The binder covers a patch of an alphaproteobacterial acyl-CoA thioesterase made up of several strands, a glycine-rich turn, a longer loop and the side of a helix. It is an antibody Fv whose heavy chain lies over the strands and turn, while its light chain meets the helix. Structures and outcomes alike are computed, not measured, with each effect inferred by comparing predicted interfaces.

Target sequence: MNNVVHYKLFDTAINSWLIEAGLLDPLNGSVIGLVVETGCRYHAEAAFPDRITAGIAVERLGGSSVTYEIGLYRNDAQTAFADGRFVHVYVDKASRRPVALPGPWREKLAEICQ

Starting design: VH: QVQLQQSGAELVKPGASVKLSCKASGYTFTDYDIYWVKQRPGQGLEWIGEIHPFVGGTNFNEKFKSKATLTVDKSSSTAYMQLSSLTSEDSAVYYCTRENKYTYWGQGTLVTVSA VL: DIQMTQSPASLSVSVGETVTITCRASENVGKLLAWYQQKQGKSPQLLVYAASKLADGVPSRFSGSGSGTQYSLKINSLQSEDFGSYYCQHMYKLPFTFGGGTKLEIK

Predicted structure:
């Protein structure tokens, strides 16, 4: 599995969690997340037919930004084969200016703070 | 050893401006917002605003929006706050602090506005 | 803005006593609440975050509790080094406002 696939899995994990939490509406929402910094560490390879799962946590909550930590796991492994760190800045879709995270966002994200 | 080192005390005249600095070390400067806090004797603590060191975006307490200007210099890992049109109400200690639990605070900068 | 009302404004107590300081928010802050201690001439120091979690190195005689709009900081078996000012702060939404403070004096 190459770096492009790992970054896509990390991005999908973050966005899926936000959608499931009711925080992100990809079709009708006025707020989008911009990735402003990323980093990855690879500990082992994953390949077909491995099952891939993601664990997500919040390292920090800023006024308009969030740092996510994501672990990728193959099959039933207890140790991540890859982990990533992503800084998102949330902006208004039209103006592209940072927006303050609303209280409900911060409350929900705080539930998965480390 | 995260450190926020603030600039020295300022004695200024009413109507002038002052620019305070906050130099960060011991961490990746662009990973965390810098917040600024005002403390007048007997008035407690007031959150002024924040700056995102990577994008330079700011958010303010509305009370301070026309008073304070926040900037960063990423190359020196330094945040700045400029206070304009100073009055005696601006005499206070000003702290910079790093977001995320507010664990790390600068030592404070005393600003005295002499009437 | 969310107003944080802190009480009492000042308190005189003896070493060994138990103290409770309260903080009321004008609206729900979702347990996104911190407590700080400030000794004279020093920067504030974090005691409690997320309403009830102790910051590293904080003695276990400190505890935080609460939810919604009502929060408390409790200091059991007060020590002489505990005098100073105490502040709450919410981190629910911008601006992250502080309570008015409580000055704790040792008799």
């Amino acid at each position: 599995m190459n770096n492009v696939v790992h970054y896509k899995l990390f991005d999908t994990a973050i966005n899926s969690w936000l959608i499931e939490a009711g925080l992100l509406d990809p079709l009708n929402g006025s707020v989008i997340g911009l990735v402003v910094e990323t980093g990855c560490r690879y500990h082992a390879e994953a390949a077909f037919p491995d099952r891939i799962t993601a664990g997500i946590a919040v390292e920090r909550l800023g006024g308009s930004s969030v740092t996510y930590e994501i672990g990728l796991y193959r099959n039933d492994a207890q140790t991540a084969f890859a982990d990533g760190r992503f800084v998102h800045v949330y902006v208004d879709k039209a103006s592209r200016r940072p927006v303050a995270l609303p209280g409900p966002w911060r409350e929900k994200l705080a539930e998965i703070c480390q | 050893q995260v450190q926020l080192q603030q600039s020295g005390a300022e004695l200024v005249k009413p109507g002038a401006s002052v620019k305070l600095s906050c130099k960060a070390s011991g961490y990746t400067f662009t990973d965390y917002d810098i917040y600024w806090v005002k403390q007048r004797p007997g008035q407690g603590l007031e959150w002024i605003g924040e700056i995102h060191p990577f994008v330079g975006g700011t958010n303010f307490n509305e009370k301070f929006k026309s008073k304070a200007t926040l900037t960063v210099d990423k190359s020196s890992s330094t945040a700045y706050m400029q206070l304009s049109s100073l009055t005696s109400e601006d005499s206070a200690v000003y702290y910079c602090t790093r977001e995320n639990k507010y664990t790390y605070w600068g030592q404070g900068t005393l600003v005295t506005v002499s009437a | 803005d969310i107003q944080m009302t802190q009480s009492p404004a000042s308190l005189s107590v003896s070493v060994g006593e138990t103290v409770t300081i309260t903080c009321r928010a004008s609206e729900n802050v979702g347990k996104l609440l911190a407590w700080y201690q400030q000794k004279q001439g020093k920067s504030p120091q974090l005691l409690v975050y997320a309403a009830s979690k102790l910051a590293d190195g904080v003695p276990s005689r400190f505890s935080g509790s609460g939810s919604g709009t009502q929060y408390s900081l409790k200091i059991n078996s007060l020590q002489s080094e505990d005098f100073g000012s105490y502040y709450c702060q919410h981190m629910y939404k911008l601006p992250f406002t502080f309570g008015g403070g409580t000055k704790l004096e040792i008799k």

Numbering runs sequentially along each chain and follows no antibody scheme. The starting design is the first lead, and each round alters the current lead.

## Round 1: heavy 33, light 92

Swapping heavy Asp33 to Gln and light Tyr92 to His greatly reduces predicted binding. In the starting design, Asp33 in CDR-H1 hydrogen-bonds to the backbone of target Gly63 in the turn, and Tyr92 in CDR-L3 rests against target Gly103 and Glu107 in the helix. The variant cannot be placed reliably, so its contacts offer no explanation.

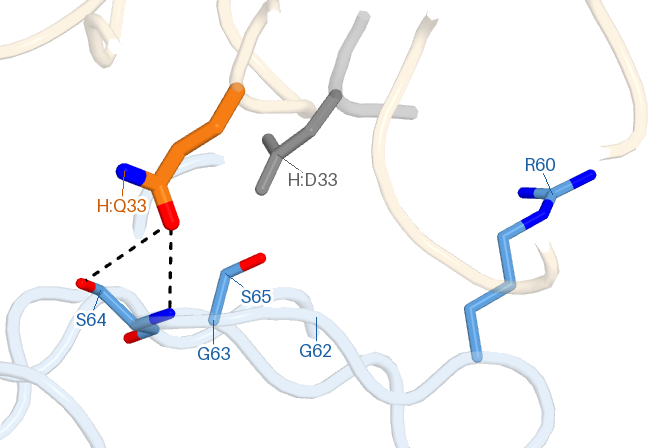
Heavy Asp33 to Gln, with the old side chain gray, the new one orange, and target Arg60 and Gly62 to Ser65 blue. Each close-up shows one of several predicted models, with close polar atoms joined by dashes; the discussion ignores those that don't recur across predictions.

## Round 2: heavy 33 and 99

With heavy Asp33 to Glu and heavy Glu99 to Asp, predicted binding is stronger. One carbon longer than Asp, Glu33 hydrogen-bonds to the backbone of target Gly63, Ser64 and Ser65 and to both serine side chains, and forms a salt bridge with target Arg60. In CDR-H3, position 99 trades its own Arg60 bridge for a bond to the target Gly62 backbone. The longer reach at 33 probably helps, though the swaps are not separated. Both enter the lead.

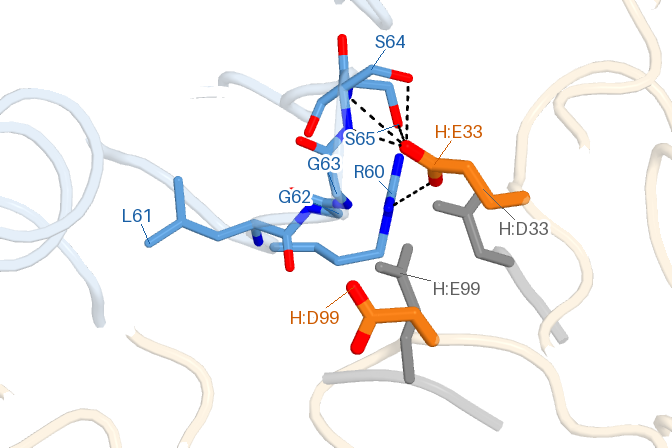
Heavy Asp33 to Glu and Glu99 to Asp beside target Arg60 through Ser65.

## Round 3: heavy 33 and 58, light 92

Heavy Glu33 to Tyr, heavy Thr58 to Pro and light Tyr92 to Phe together are predicted to be very damaging. No dependable arrangement emerges. A bulky ring seems unlikely to reproduce the carboxylate's bonds to the target's turn, but proline could also distort CDR-H2.

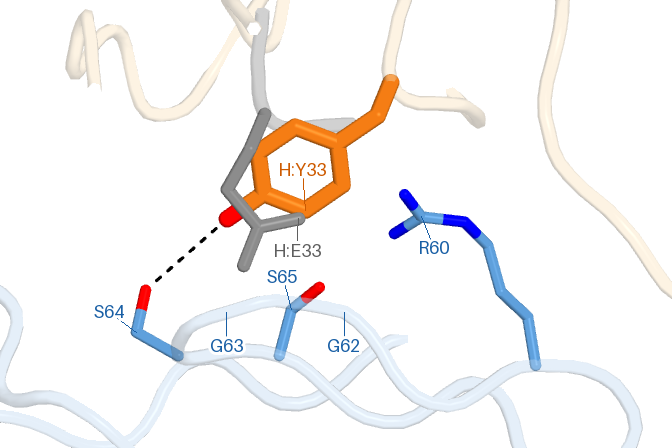
Heavy Glu33 to Tyr near target Arg60 and Gly62 to Ser65.

## Round 4: heavy 100, light 96

Predicted affinity is lower after heavy Asn100 to Ala and light Phe96 to Asp. Position 100 shifts its contact from target Arg60 to Leu61. Phe96 lay against target Gly63 and Arg106, whereas Asp96 forms a salt bridge with Arg106. The charge pair may not repay the loss of a ring covering both turn and helix.

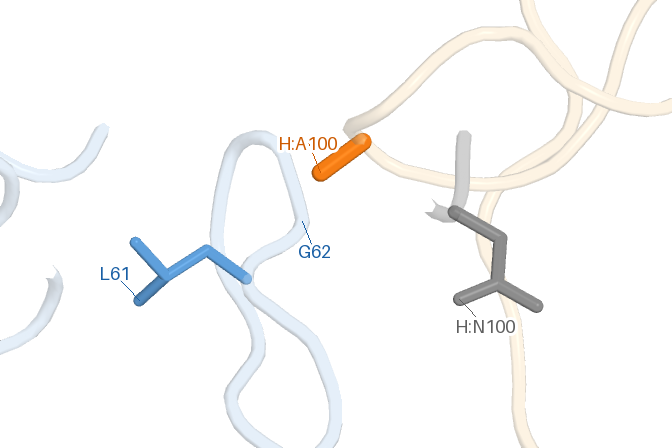
Heavy Asn100 to Ala near target Leu61 and Gly62, with the old binder laid onto the new pose.

## Round 5: heavy 30 and 31, light 28

A variant with heavy Thr30 to Val, heavy Asp31 to Phe and light Asn28 to Ile comes out behind in the prediction. Phe31 lies on target Val36, Glu37 and Val87, but gives up Asp31's salt bridge to target Arg85 and backbone bond to target Arg60. Ile28 loses a hydrogen bond to target Glu107, while position 30 still only grazes target Val36. Nonpolar contact appears a poor exchange for these polar bonds.

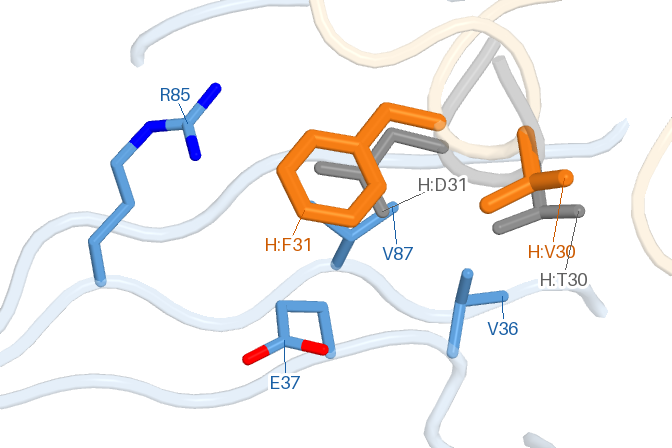
Heavy Asp31 to Phe and Thr30 to Val beside target Val36, Glu37, Arg85 and Val87.

## Round 6: heavy 52, 58 and 100

Swapping heavy His52 to Leu, Thr58 to Ala and Asn100 to Gly improves predicted binding. In CDR-H2, His52 touched target Val89; Leu52 also reaches target Ser64 and Pro98, plausibly fitting this largely nonpolar spot better. Ala58 and Gly100 make little or no contact. Heavy Glu50 and Asn59 gain hydrogen bonds to target Ser64, although heavy Glu33 loses its Arg60 bridge. All three swaps are carried forward.

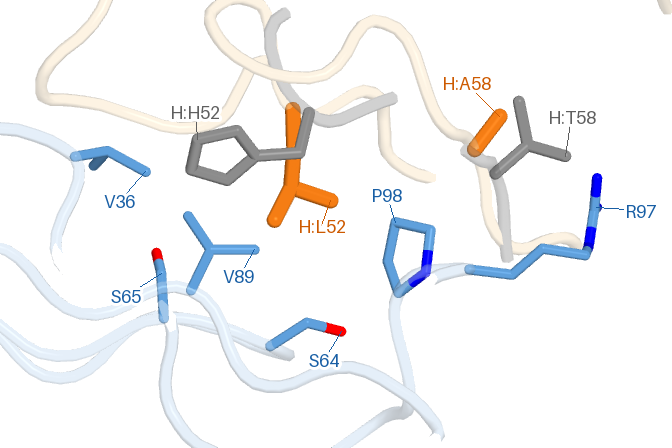
Heavy His52 to Leu and Thr58 to Ala among target Val36, Ser64, Ser65, Val89, Arg97 and Pro98.

## Round 7: heavy 33, light 94 and 96

Predicted binding is much weaker with heavy Glu33 to Asp, light Leu94 to Arg and light Phe96 to Leu. Of Glu33's bonds to the turn, the shorter Asp keeps only that to target Gly63. Arg94 still touches target Ala100 but brings positive charge near target Arg106, and Leu96 loses the ring's contacts. Each could contribute.

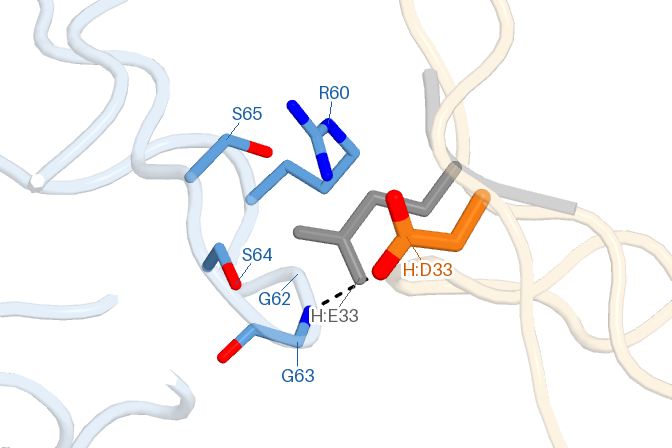
Heavy Glu33 to Asp facing target Arg60 and Gly62 to Ser65.

## Round 8: heavy 28, light 94

Heavy Thr28 to Arg and light Leu94 to Ile leave predicted binding essentially unchanged. Thr28 made no lasting contact, whereas Arg28 forms a salt bridge with target Glu37. Ile94 sits on target Ala100 just as Leu did. The bridge brings no evident gain, perhaps because water competes for exposed charges. Neither swap is kept.

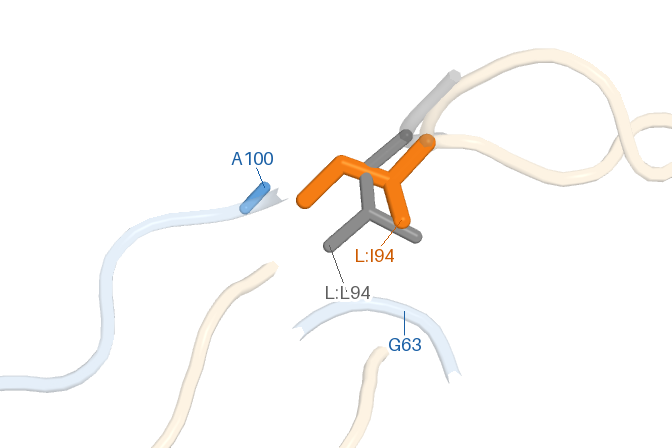
Light Leu94 to Ile next to target Gly63 and Ala100.

## Round 9: heavy 31, light 92

The pair heavy Asp31 to Lys and light Tyr92 to His lowers predicted affinity. Lys31 removes a like-charge clash with target Glu37, but forms no salt bridge there and forfeits the one with target Arg85. His92 keeps tyrosine's contacts and adds a hydrogen bond to target Glu107. A site flanked by opposite charges may be awkward for lysine.

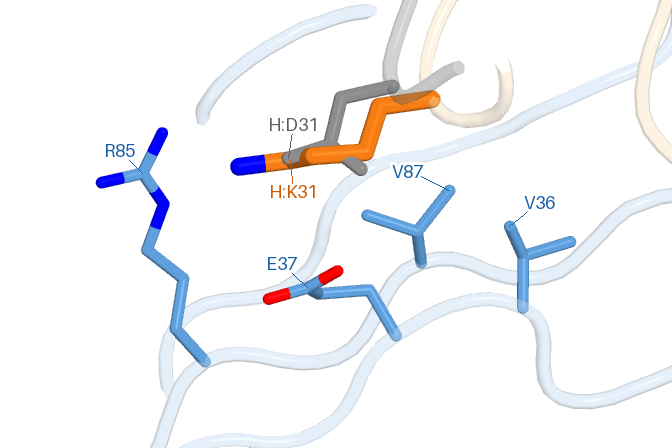
Heavy Asp31 to Lys among target Val36, Glu37, Arg85 and Val87.

## Round 10: heavy 33, light 32 and 92

Heavy Glu33 to Lys, light Leu32 to Ile and light Tyr92 to His put the variant far behind in the prediction. Its placement is too uncertain for contacts to be read. Lysine cannot accept the hydrogen bonds that Glu33 did, a plausible cause, though Leu32's contact with target Arg106 is also at stake.

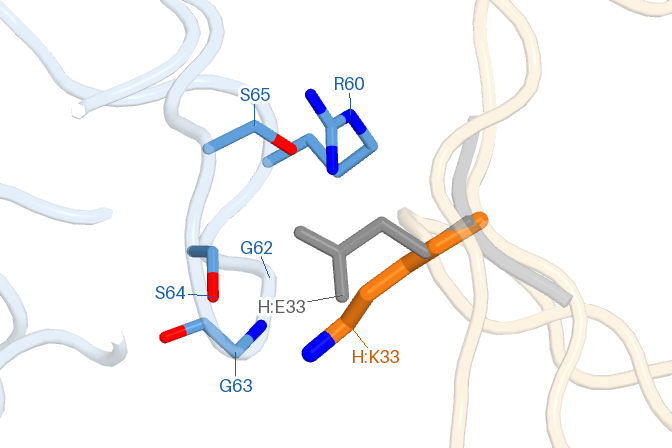
Heavy Glu33 to Lys near target Arg60 and Gly62 to Ser65, with the variant laid onto the earlier design's pose.

## Round 11: heavy 100, light 32

Predicted binding falls sharply on swapping heavy Gly100 to Tyr and light Leu32 to Tyr. Gly100 only brushed target Arg60, and Leu32 in CDR-L1 leaned on target Arg106. The large rings may crowd the interface, but without a trustworthy structure that remains a guess.

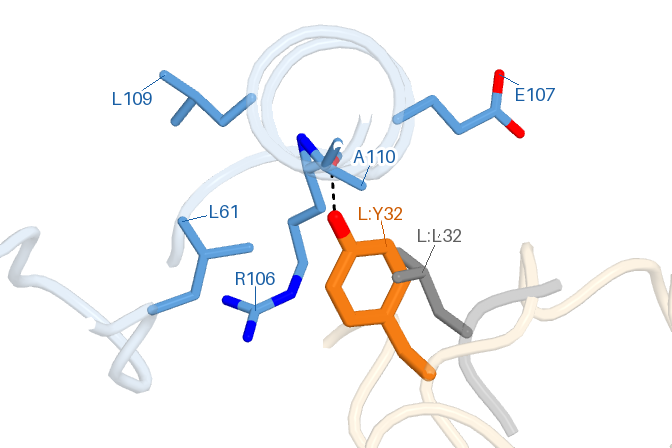
Light Leu32 to Tyr near target Leu61, Arg106, Glu107, Leu109 and Ala110.

## Round 12: heavy 28 and 31, light 93

The combination of heavy Thr28 to Arg, heavy Asp31 to Ser and light Lys93 to Glu is predicted to be advantageous. Ser31 loses the bridge to target Arg85, but hydrogen-bonds to target Glu37, which Asp31 presumably repelled, and keeps the backbone bond to target Arg60. Arg28 lies along Glu37 and bonds to the target Val36 backbone. Heavy Tyr32 gains a bond to Arg85, and heavy Glu33 recovers its Arg60 bridge.

Position 93 only skims the target, although removing a positive charge near target Arg106 could help. Arg28 gave no net gain in round 8, so the benefit may depend on its companions. All three join the lead.

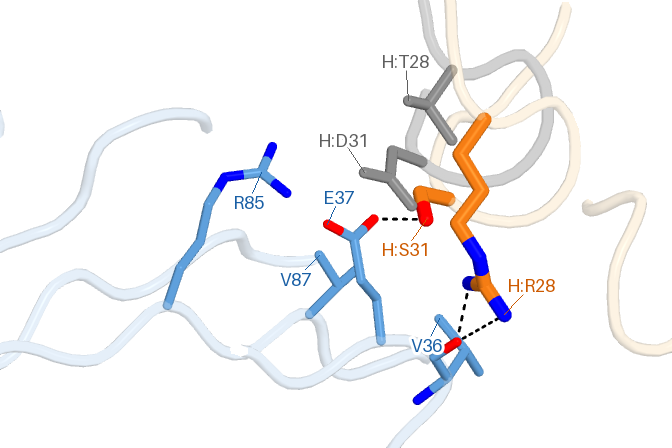
Heavy Asp31 to Ser and Thr28 to Arg beside target Val36, Glu37, Arg85 and Val87.

## Round 13: heavy 58 and 59, light 91

With heavy Ala58 to Met, heavy Asn59 to Trp and light Met91 to Gln, predicted binding is reduced. Trp59 spreads over target Ser64 and Pro98 through Ala100, but sacrifices asparagine's hydrogen bonds to Ser64 and the Pro98 backbone. Position 58 loses the backbone bond it makes to target Arg97 in the current lead, while 91 keeps its own to target Arg106. This loop seems to favor hydrogen bonds over bulk.

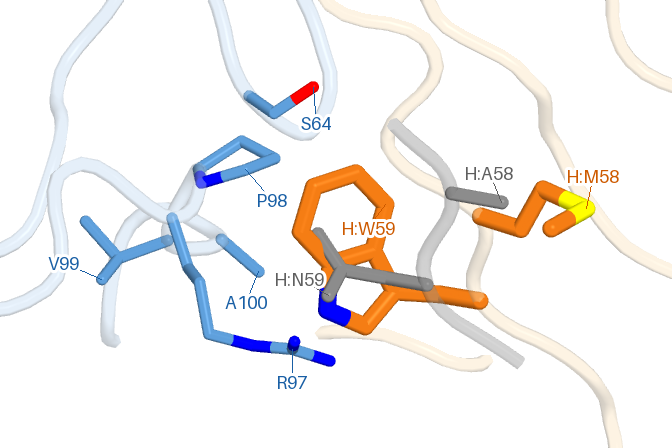
Heavy Asn59 to Trp and Ala58 to Met along target Ser64 and Arg97 to Ala100.

## Round 14: heavy 33 and 59

Predicted affinity is far lower for heavy Glu33 to Trp with heavy Asn59 to Leu. Trp33 touches target Ser64 and bonds to Ser65, but loses the Arg60 bridge and the bonds to the turn's backbone. Leu59 replaces hydrogen bonds with nonpolar contact at target Gly63, Pro98 and Ala100. Dismantling this polar network probably explains the drop.

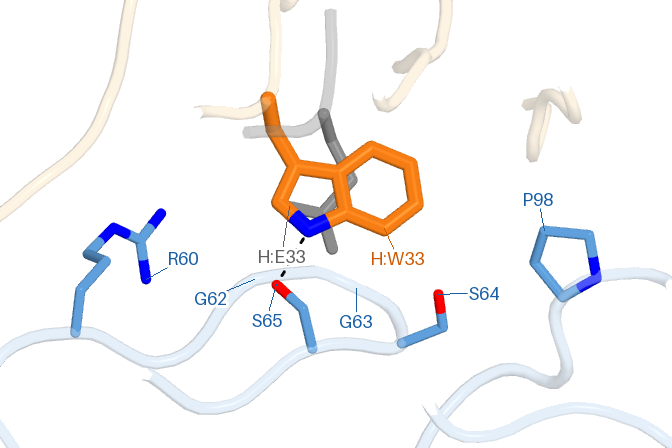
Heavy Glu33 to Trp among target Arg60, Gly62 to Ser65 and Pro98.

## Round 15: heavy 33, light 92 and 96

Swapping heavy Glu33 to Leu, light Tyr92 to Lys and light Phe96 to Leu greatly weakens predicted binding. The model finds no convincing placement. Leu33 has no polar tip for the target's turn and both light-chain rings are gone, so the cause cannot be narrowed down.

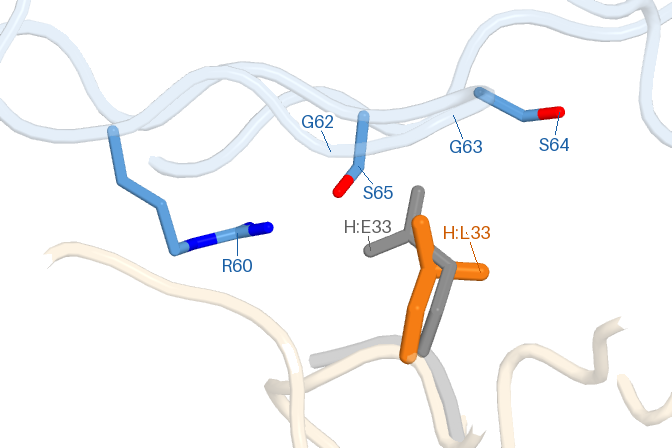
Heavy Glu33 to Leu near target Arg60 and Gly62 to Ser65, with the variant superposed on the earlier design's pose.

## Round 16: heavy 28, 52 and 99

Heavy Arg28 to Thr, Leu52 to His and Asp99 to Ile come out behind in the prediction. Thr28 drops the bond to target Val36. His52 touches target Val36 and Val89 but leaves Ser64 and Pro98, and heavy Glu50 and Asn59 lose their Ser64 bonds, mirroring round 6. Ile99 cannot maintain the salt bridge that Asp99 now makes with target Arg60. These losses may add up.

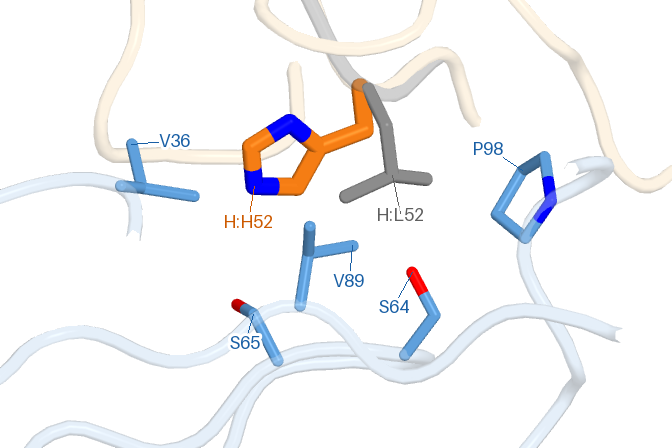
Heavy Leu52 to His among target Val36, Ser64, Ser65, Val89 and Pro98.

## Round 17: heavy 32 and 50, light 96

Predicted binding is weaker after heavy Tyr32 to Arg, heavy Glu50 to Ile and light Phe96 to Tyr. Arg32 loses tyrosine's bond to target Arg85 and sets a positive charge against target Arg60, whose bridge to heavy Glu33 disappears. Ile50 cannot hydrogen-bond to target Ser64, and Tyr96 makes only faint contact with target Gly63 and Arg106. Repulsion and a looser hold on the turn are both plausible causes.

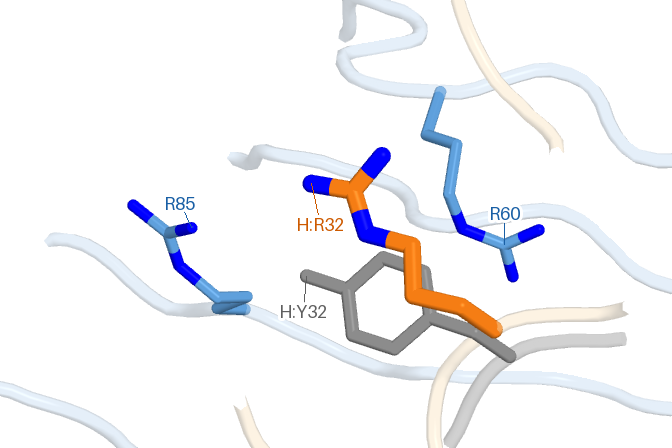
Heavy Tyr32 to Arg beside target Arg60 and Arg85.

## The resulting design

The best design is the lead from round 12, which carries the swaps of rounds 2, 6 and 12. Its predicted binding is far stronger than that of the starting design, and its interface is modelled with confidence.

Final sequence: VH: QVQLQQSGAELVKPGASVKLSCKASGYRFTSYEIYWVKQRPGQGLEWIGEILPFVGGANFNEKFKSKATLTVDKSSSTAYMQLSSLTSEDSAVYYCTRDGKYTYWGQGTLVTVSA VL: DIQMTQSPASLSVSVGETVTITCRASENVGKLLAWYQQKQGKSPQLLVYAASKLADGVPSRFSGSGSGTQYSLKINSLQSEDFGSYYCQHMYELPFTFGGGTKLEIK

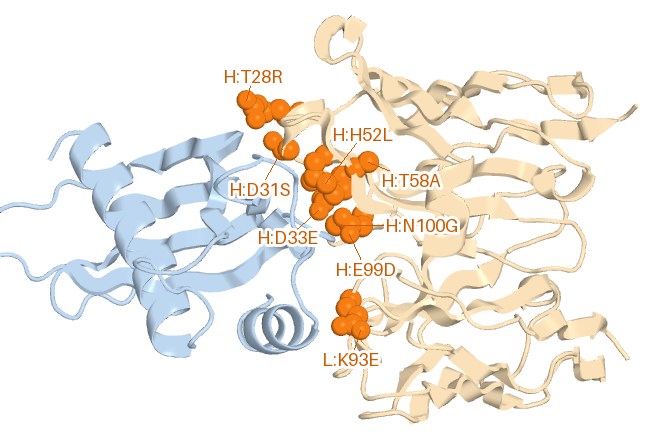
The whole final complex, with the target pale blue, the binder pale orange and side chains that differ from the start as orange spheres.

Because the swaps came in groups, preferences at single positions are inferences. Above all, the predictions favor a polar grip on the target's Gly62 to Ser65 turn. Heavy Glu33 has the length and charge to bond along it while pairing with target Arg60, and every variant that replaces this Glu falls far behind. Heavy Tyr35, Glu50 and Asn59 add hydrogen bonds to the turn, and heavy Asp99 gives Arg60 another acidic partner.

Between target Glu37 and Arg85, the predictions favor a small, neutral, polar residue such as heavy Ser31, with Arg28 and Tyr32 alongside. Target Val36, Val89 and Pro98 suit nonpolar side chains, supplied by heavy Phe54, Leu52 and Val55. The helix around target Arg106 and the neighboring Ala100 are covered by the aliphatic and aromatic side chains of light Leu32, Tyr92, Leu94 and Phe96.

The predictions argue against new positive charges next to target Arg60 or Arg106, against large rings at heavy 31, 33, 59 or 100, and against trading the hydrogen bonds around the turn for nonpolar bulk.